# Side-chain replacements in a nanobody against a fasciclin domain

The target, a fasciclin domain-containing protein from Nonomuraea, presented a largely helical site rich in hydroxyl and amide groups, interspersed with charged residues and leucines. A binder covering such a surface must compensate polar groups for the water they lose while also fitting the nonpolar patches.

Target: MADQQVVAAMAGIPELSTFVSAINQASYAATFDTSRDITVFAPVNDAFDKLPEGRLDKWLGDREALISLLGYHVVQGRKTPADLADAKLTTRQTGTITAKTTDDTITLNGEAEVTCPDIRTANATVYLIDTVLDPPS

Starting nanobody (VHH): QVQLVESGGGLVRPGGSLRLSCAASGSISSLYAMGWYRQAPGKQRELVARILSSGTIYYADSVKGRFTISRDNAKNAVYLQMNSLKPEDTAVYYCNALILRRGLTDYWGQGTQVTVSS

This is the structural model for those sequences.
């Protein structure tokens, strides 16, 4: 995993199959894999199950919206768990994520919980999250 | 394991028509969506049309009114009727299937060339 580019590394995690499929459906894999030193907040499949009915369908039918969604899950720089204790992060979608740690739990935007932190790949650090981050409009 | 077999590509003059076919086989009981993408030389692969198991259909703006996607559930096949073809429709067209079990998994066909030229 540490010697794989981020999309290949995530494809080896069964719980990320929906997120990886979304990247491929947007033809966005090269963008993730050619980026240097990024942090990826990767929603697990259960996170997608929490979405309102039809929301994923809308993203899959609108490539621009899907790219915006994916970019909202990516931050420049490798963020450590300490960096996420109380931070405001600018995403590649340009919107911000608020990260806060309470009782050793990292929460994003007050609702998405990190379930597996600090997974290292060749070009990225990945955090598994239990909720899809919805880009601000 | 899912296999996608495409057919129907070819060379056609501007204004002509082609019908692409794609049949899915293998572990397809949880089929979520089928559709078509295309990739022209030097460009990113782009969605052309998608049909969900619910029957919902999406088209790229560049093909609306000219292309029609349809599905034969008995054959697990998807079709793309391409009318009023333009040189900018020239690309390799890929069949795509999404299977939903514990998350989505995507499968791709080998691609079929469509060339629109005088």
């Amino acid at each position: 995993m540490a010697d794989q580019q981020v999309v290949a590394a995530m494809a080896g995690i069964p719980e990320l199959s929906t997120f990886v499929s979304a990247i491929n459906q947007a033809s966005y894999a090269a963008t993730f894999d050619t980026s240097r030193d990024i942090t990826v907040f990767a929603p697990v499949n259960d996170a997608f199950d929490k979405l309102p009915e039809g929301r994923l369908d809308k993203w899959l039918g609108d490539r621009e919206a899907l790219i915006s969604l994916l970019g909202y899950h990516v931050v420049q720089g490798r963020k450590t768990p300490a960096d996420l204790a109380d931070a405001k992060l600018t995403t590649r979608q340009t919107g911000t994520i608020t990260a806060k740690t309470t009782d050793d739990t990292i929460t994003l935007n007050g609702e998405a919980e990190v379930t597996c932190p600090d997974i290292r790949t060749a070009n990225a650090t990945v955090y598994l999250i239990d909720t899809v981050l919805d880009p601000p409009s | 394991q899912v296999q996608l077999v495409e057919s129907g590509g070819g060379l056609v003059r501007p204004g002509g028509s082609l019908r692409l076919s794609c049949a899915a086989s293998g572990s397809i009981s949880s089929l979520y969506a089928m559709g078509w993408y295309r990739q022209a030389p030097g460009k990113q692969r782009e969605l052309v049309a998608r049909i969900l198991s619910s029957g919902t259909i999406y088209y790229a703006d560049s093909v609306k009114g000219r292309f029609t996607i349809s599905r034969d559930n008995a054959k697990n096949a998807v079709y793309l009727q391409m009318n009023s073809l333009k040189p900018e429709d020239t690309a390799v067209y890929y069949c795509n299937a999404l299977i939903l079990r514990r998350g989505l998994t995507d499968y791709w066909g080998q691609g079929t060339q469509v060339t629109v030229s005088s």

All structures and changes in binding came from computational prediction, not from measurement. Residues were numbered sequentially along each chain rather than by an antibody convention. Each mutant was built on, and compared with, the best design so far, called the template.

Mutant 1. L104I altered a CDR3 leucine that packed against target T18 and hydrogen-bonded through its backbone to S17, T18 and S21. The mutant came out behind in the prediction. No reliable binding mode emerged, possibly because branching next to the backbone disturbed those bonds.

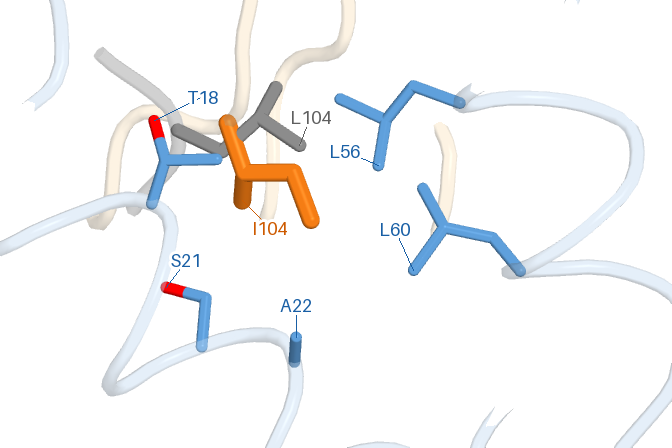
L104I near target T18, S21, A22, L56 and L60, with the old side chain gray, the new one orange and target residues blue. In every panel, a dashed line is a polar contact in that particular model; a bond that most other predictions lack is treated as absent in the text.

Mutant 2. Y32Q replaced a CDR1 tyrosine that hydrogen-bonded to target D57 and rested against L60. Predicted affinity was lower, and the placement of the nanobody became uncertain. Glutamine may have given up the ring's packing without offering D57 a stronger partner.

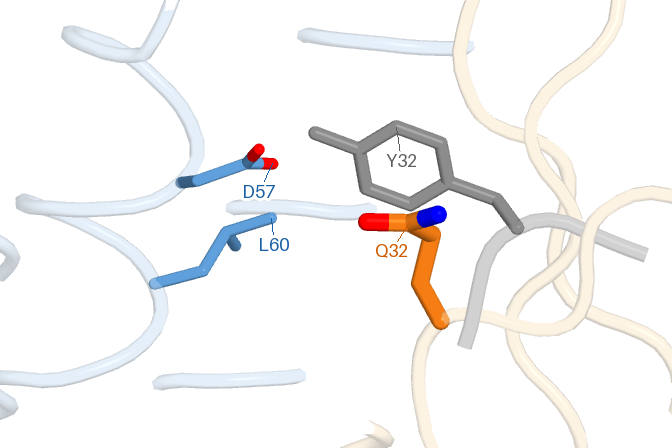
Y32Q with target D57 and L60.

Mutant 3. G103V added a branched side chain to a CDR3 glycine that only grazed target S17, T18 and N45. The prediction put it behind the template, with no dependable docking arrangement. Valine may have crowded this polar spot or restricted the loop.

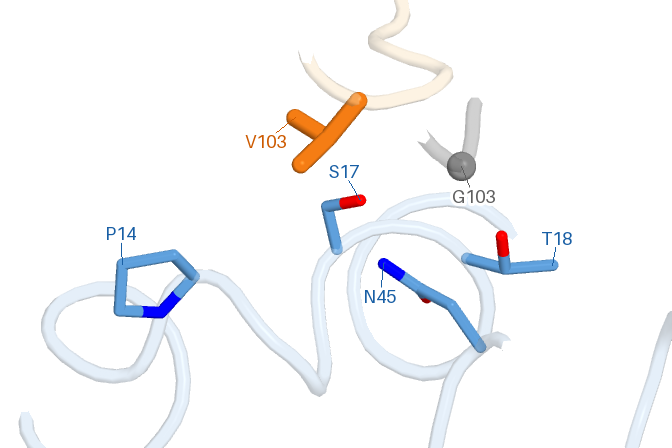
G103V laid onto the earlier design's pose, with target P14, S17, T18 and N45.

Mutant 4. L98F enlarged a CDR3 leucine that lay against target Q25. This replacement lowered predicted affinity and left the complex poorly defined. The rigid ring was perhaps too large for the space.

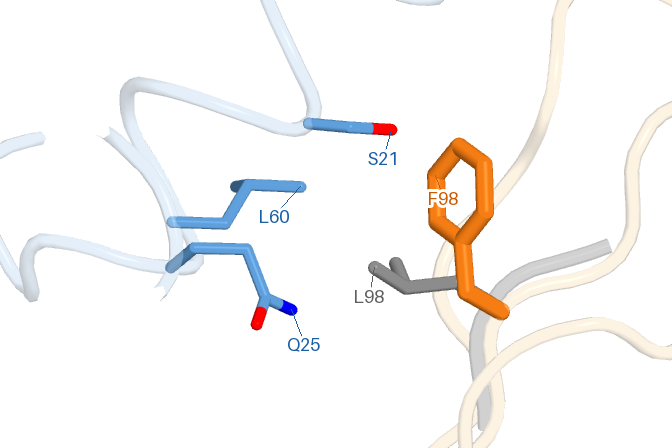
L98F superposed on the earlier pose, with target S21, Q25 and L60.

Mutant 5. G103L put leucine in place of the glycine beside target S17, T18 and N45. It came out behind in the prediction, without a trustworthy pose. Since leucine branches farther from the backbone than valine, bulk seemed a likelier cause than branch position.

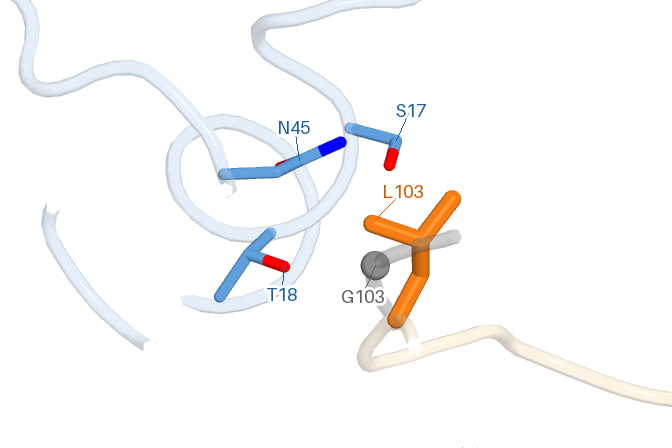
G103L with target S17, T18 and N45.

Mutant 6. G103N offered an amide to the same lightly touched target residues. Predicted affinity fell, and the binding mode was unresolved. Polarity alone was evidently insufficient, which suggested limited room or a need for glycine's flexibility.

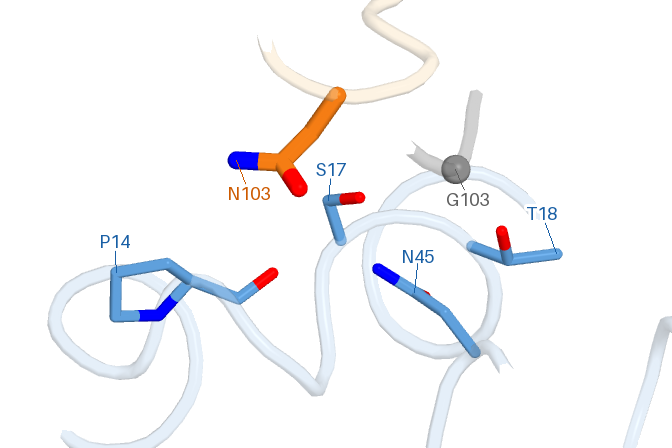
G103N placed on the earlier pose, with target P14, S17, T18 and N45.

Mutant 7. Y58D replaced a CDR2 tyrosine that hydrogen-bonded to the backbone of target D57 and packed against G61. The mutant came out ahead in the prediction and became the template. Binder D58 made only glancing contact with target R63, while binder L47 gained a backbone hydrogen bond to target S27 and binder R50 bonded to the backbone of target Q25. Charge attraction to R63, or better seating once the ring was gone, could have accounted for the gain.

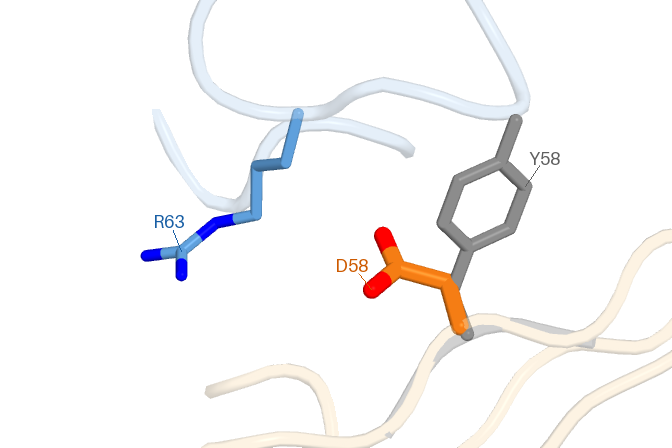
Y58D with target R63, the old binder laid onto the new pose.

Mutant 8. Y32K introduced a positive charge where the tyrosine had hydrogen-bonded to target D57 and packed against D57 and L60. Predicted affinity was far higher, and Y58D/Y32K was carried forward. Binder K32 formed a salt bridge with D57. Elsewhere, binder Y37 moved its hydrogen bonding from target Q25 to the backbone of N24 and packed against that residue, binder L47 settled against target R63, and binder R50 lost its bond to the Q25 backbone. Charge pairing probably explained why lysine helped where neutral glutamine had not, although the two were tested on different templates.

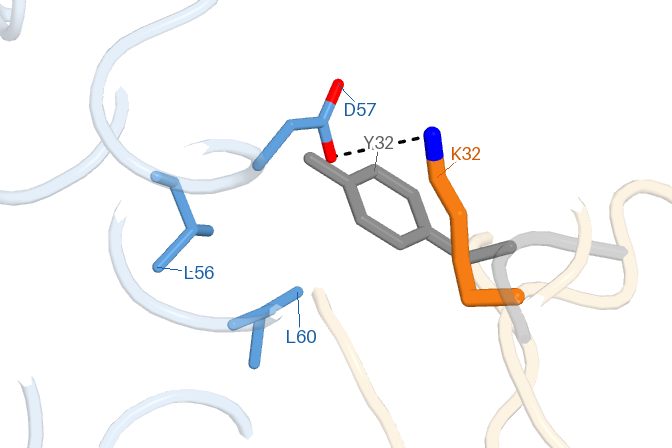
Y32K with target L56, D57 and L60.

Mutant 9. T105S removed a methyl group from a CDR3 threonine that brushed target S17 and S21. The prediction was essentially level, and the template was kept. Serine made the same marginal contacts, so the methyl apparently contributed little.

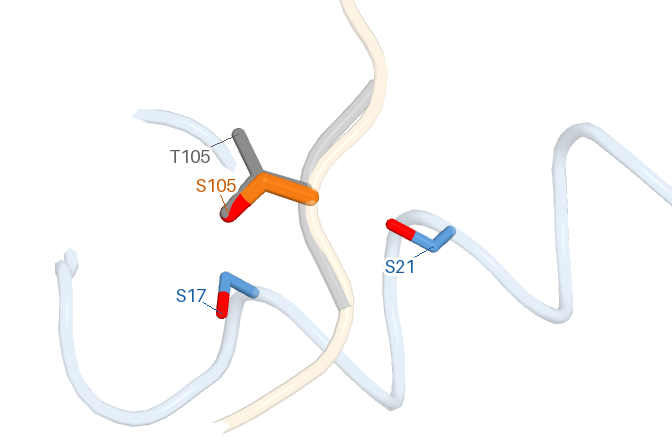
T105S with target S17 and S21.

Mutant 10. L52I reshaped a CDR2 leucine in light contact with target L60 and G61. The mutant came out behind in the prediction and was dropped. Isoleucine touched the same residues as faintly, but a salt bridge that the template made between binder D58 and target R63 was lost. A small change in CDR2 geometry was a possible cause; the local contacts offered no explanation.

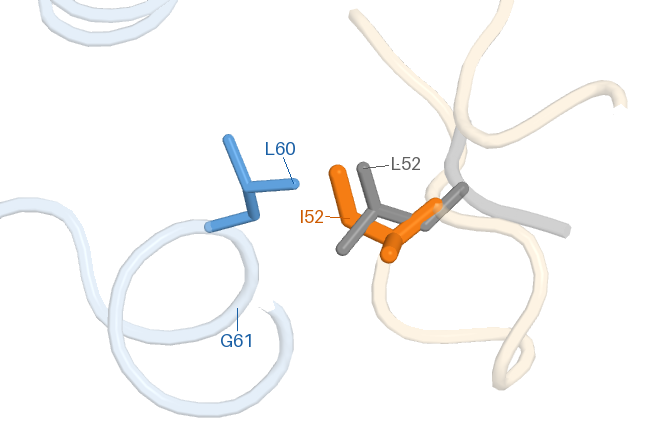
L52I with target L60 and G61.

Mutant 11. L104I was repeated on the current template, where the leucine packed against target T18, L56 and L60 and its backbone bonded to S17, T18 and S21. Predicted affinity was far lower. The pose shifted, and isoleucine packed against T18, S21, A22, L56 and L60 without those backbone bonds. Binder D106 lost its backbone bond to target S21 and its bond to N24, and the D58 salt bridge disappeared. The wider packing apparently could not repay the lost polar contacts.

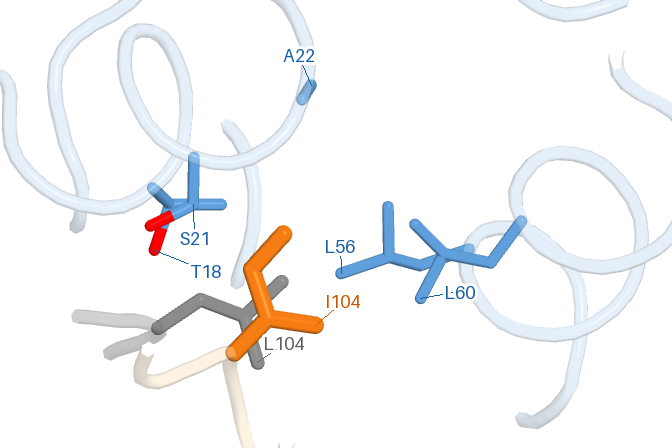
L104I with target T18, S21, A22, L56 and L60.

Mutant 12. G103S placed a small hydroxyl side chain on the glycine bordering target S17, T18 and N45. Predicted affinity was about unchanged, so glycine stayed. Serine hydrogen-bonded to S17 and N45 and packed against N45, and binder L47 gained packing against target S27. However, the D58 salt bridge was lost, as were binder L104's backbone bond to target S21 and its packing against L60. Gains and losses seemed to cancel. Small size may have made serine tolerable, though the larger residues had been tried on the starting design.

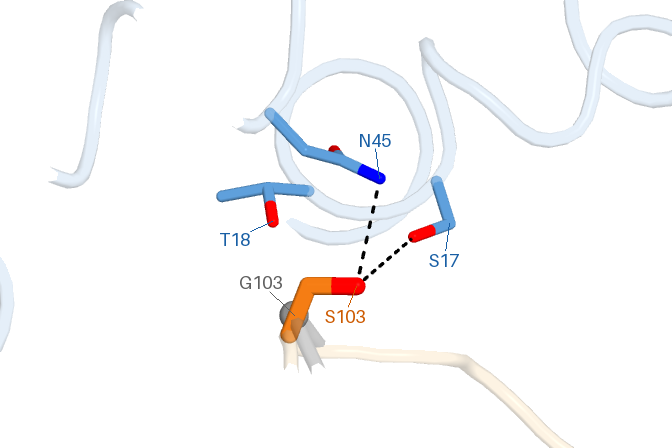
G103S with target S17, T18 and N45.

Mutant 13. R50I replaced a CDR2 arginine that hydrogen-bonded to target Q25 and the backbone of L60 and packed against R63. The prediction placed it far behind, with no credible complex. Isoleucine had neither the reach nor the hydrogen-bond donors to link those residues, which likely caused the loss.

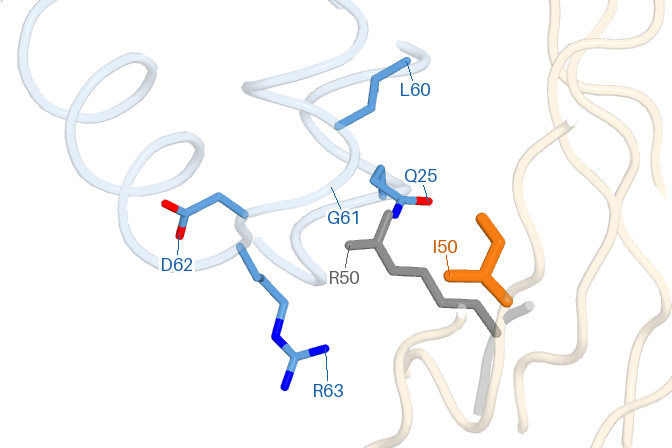
R50I with target Q25, L60, G61, D62 and R63.

Mutant 14. R50V put a smaller hydrophobic residue in place of the same arginine, the partner of target Q25, L60 and R63. Predicted affinity dropped sharply, and no pose could be trusted. Together, the two replacements pointed to a need for a long, polar side chain.

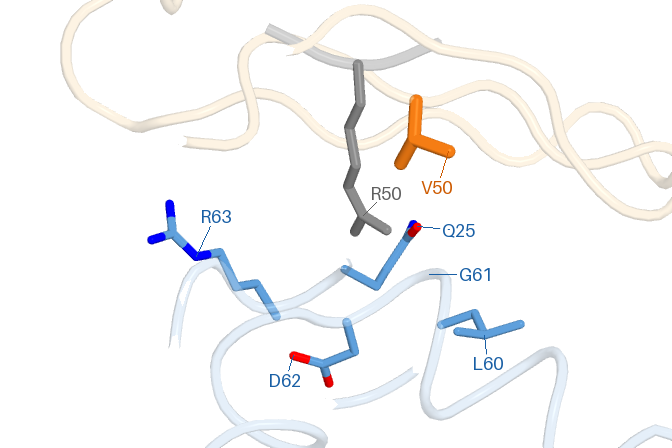
R50V with target Q25, L60, G61, D62 and R63.

Mutant 15. L104D introduced a carboxylate where leucine packed against target T18, L56 and L60 and made backbone bonds to the adjacent helix. It came out far behind in the prediction, without a settled binding mode. Burying a charge against leucines was probably costly. Taken with the isoleucine results, this suggested that both hydrophobicity and shape mattered.

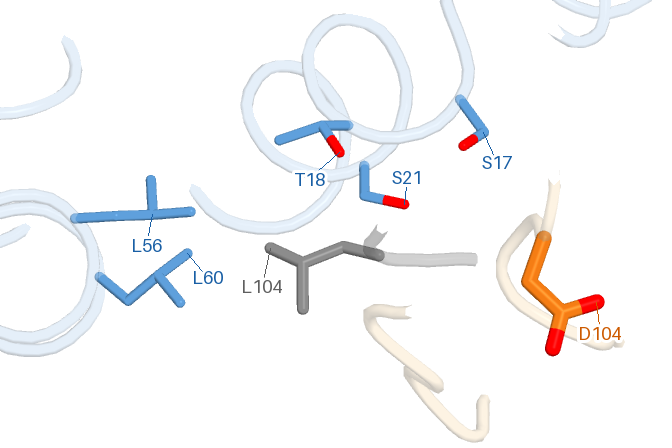
L104D laid onto the earlier pose, with target S17, T18, S21, L56 and L60.

Mutant 16. L100E exchanged a CDR3 leucine that had no persistent target contact for glutamate. Predicted affinity was higher, and the replacement was retained. Glutamate made no lasting contact either, so the contacts did not explain the gain.

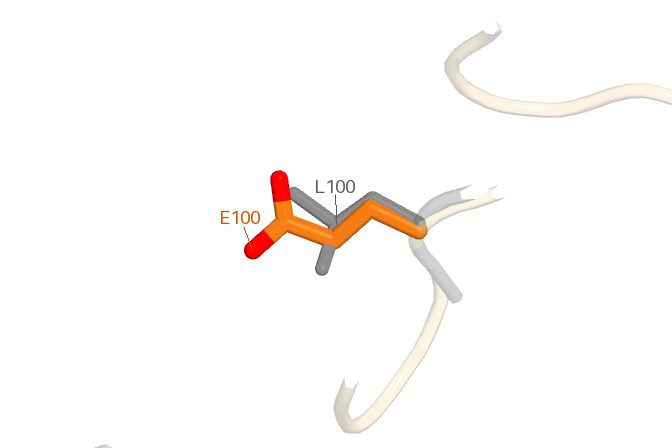
L100E, with no target residue close enough to be drawn.

The best design overall, Y32K/Y58D/L100E, came out far ahead of the starting nanobody in the prediction, and its interface was modelled with confidence.

Final nanobody: QVQLVESGGGLVRPGGSLRLSCAASGSISSLKAMGWYRQAPGKQRELVARILSSGTIDYADSVKGRFTISRDNAKNAVYLQMNSLKPEDTAVYYCNALIERRGLTDYWGQGTQVTVSS

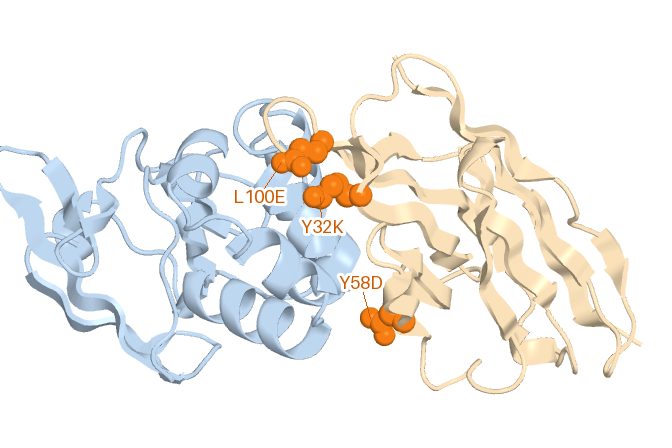
The final complex, with the target pale blue, the binder pale orange and the side chains that differ from the start as orange spheres.

For this target, the predictions favored complementary charges on the binder: K32 opposite target D57, the largest gain, and D58 opposite target R63. They also favored a long hydrogen-bond donor at binder position 50, reaching target Q25 and the L60 backbone. Leucine at binder position 104 packed against target T18, L56 and L60 while its backbone bonded to S17, T18 and S21. Binder Y37, N96 and D106, which were never varied, supplied further hydrogen bonds around target S21, N24 and Q25.

Elsewhere on the binder, the predictions preferred leucine to isoleucine at 52, leucine to phenylalanine at 98, and glutamate to leucine at 100. They accepted glycine or serine at 103 and threonine or serine at 105. They argued against glutamine at 32, short hydrophobic residues at 50, side chains larger than serine at 103, and a negative charge or a branch next to the backbone at 104.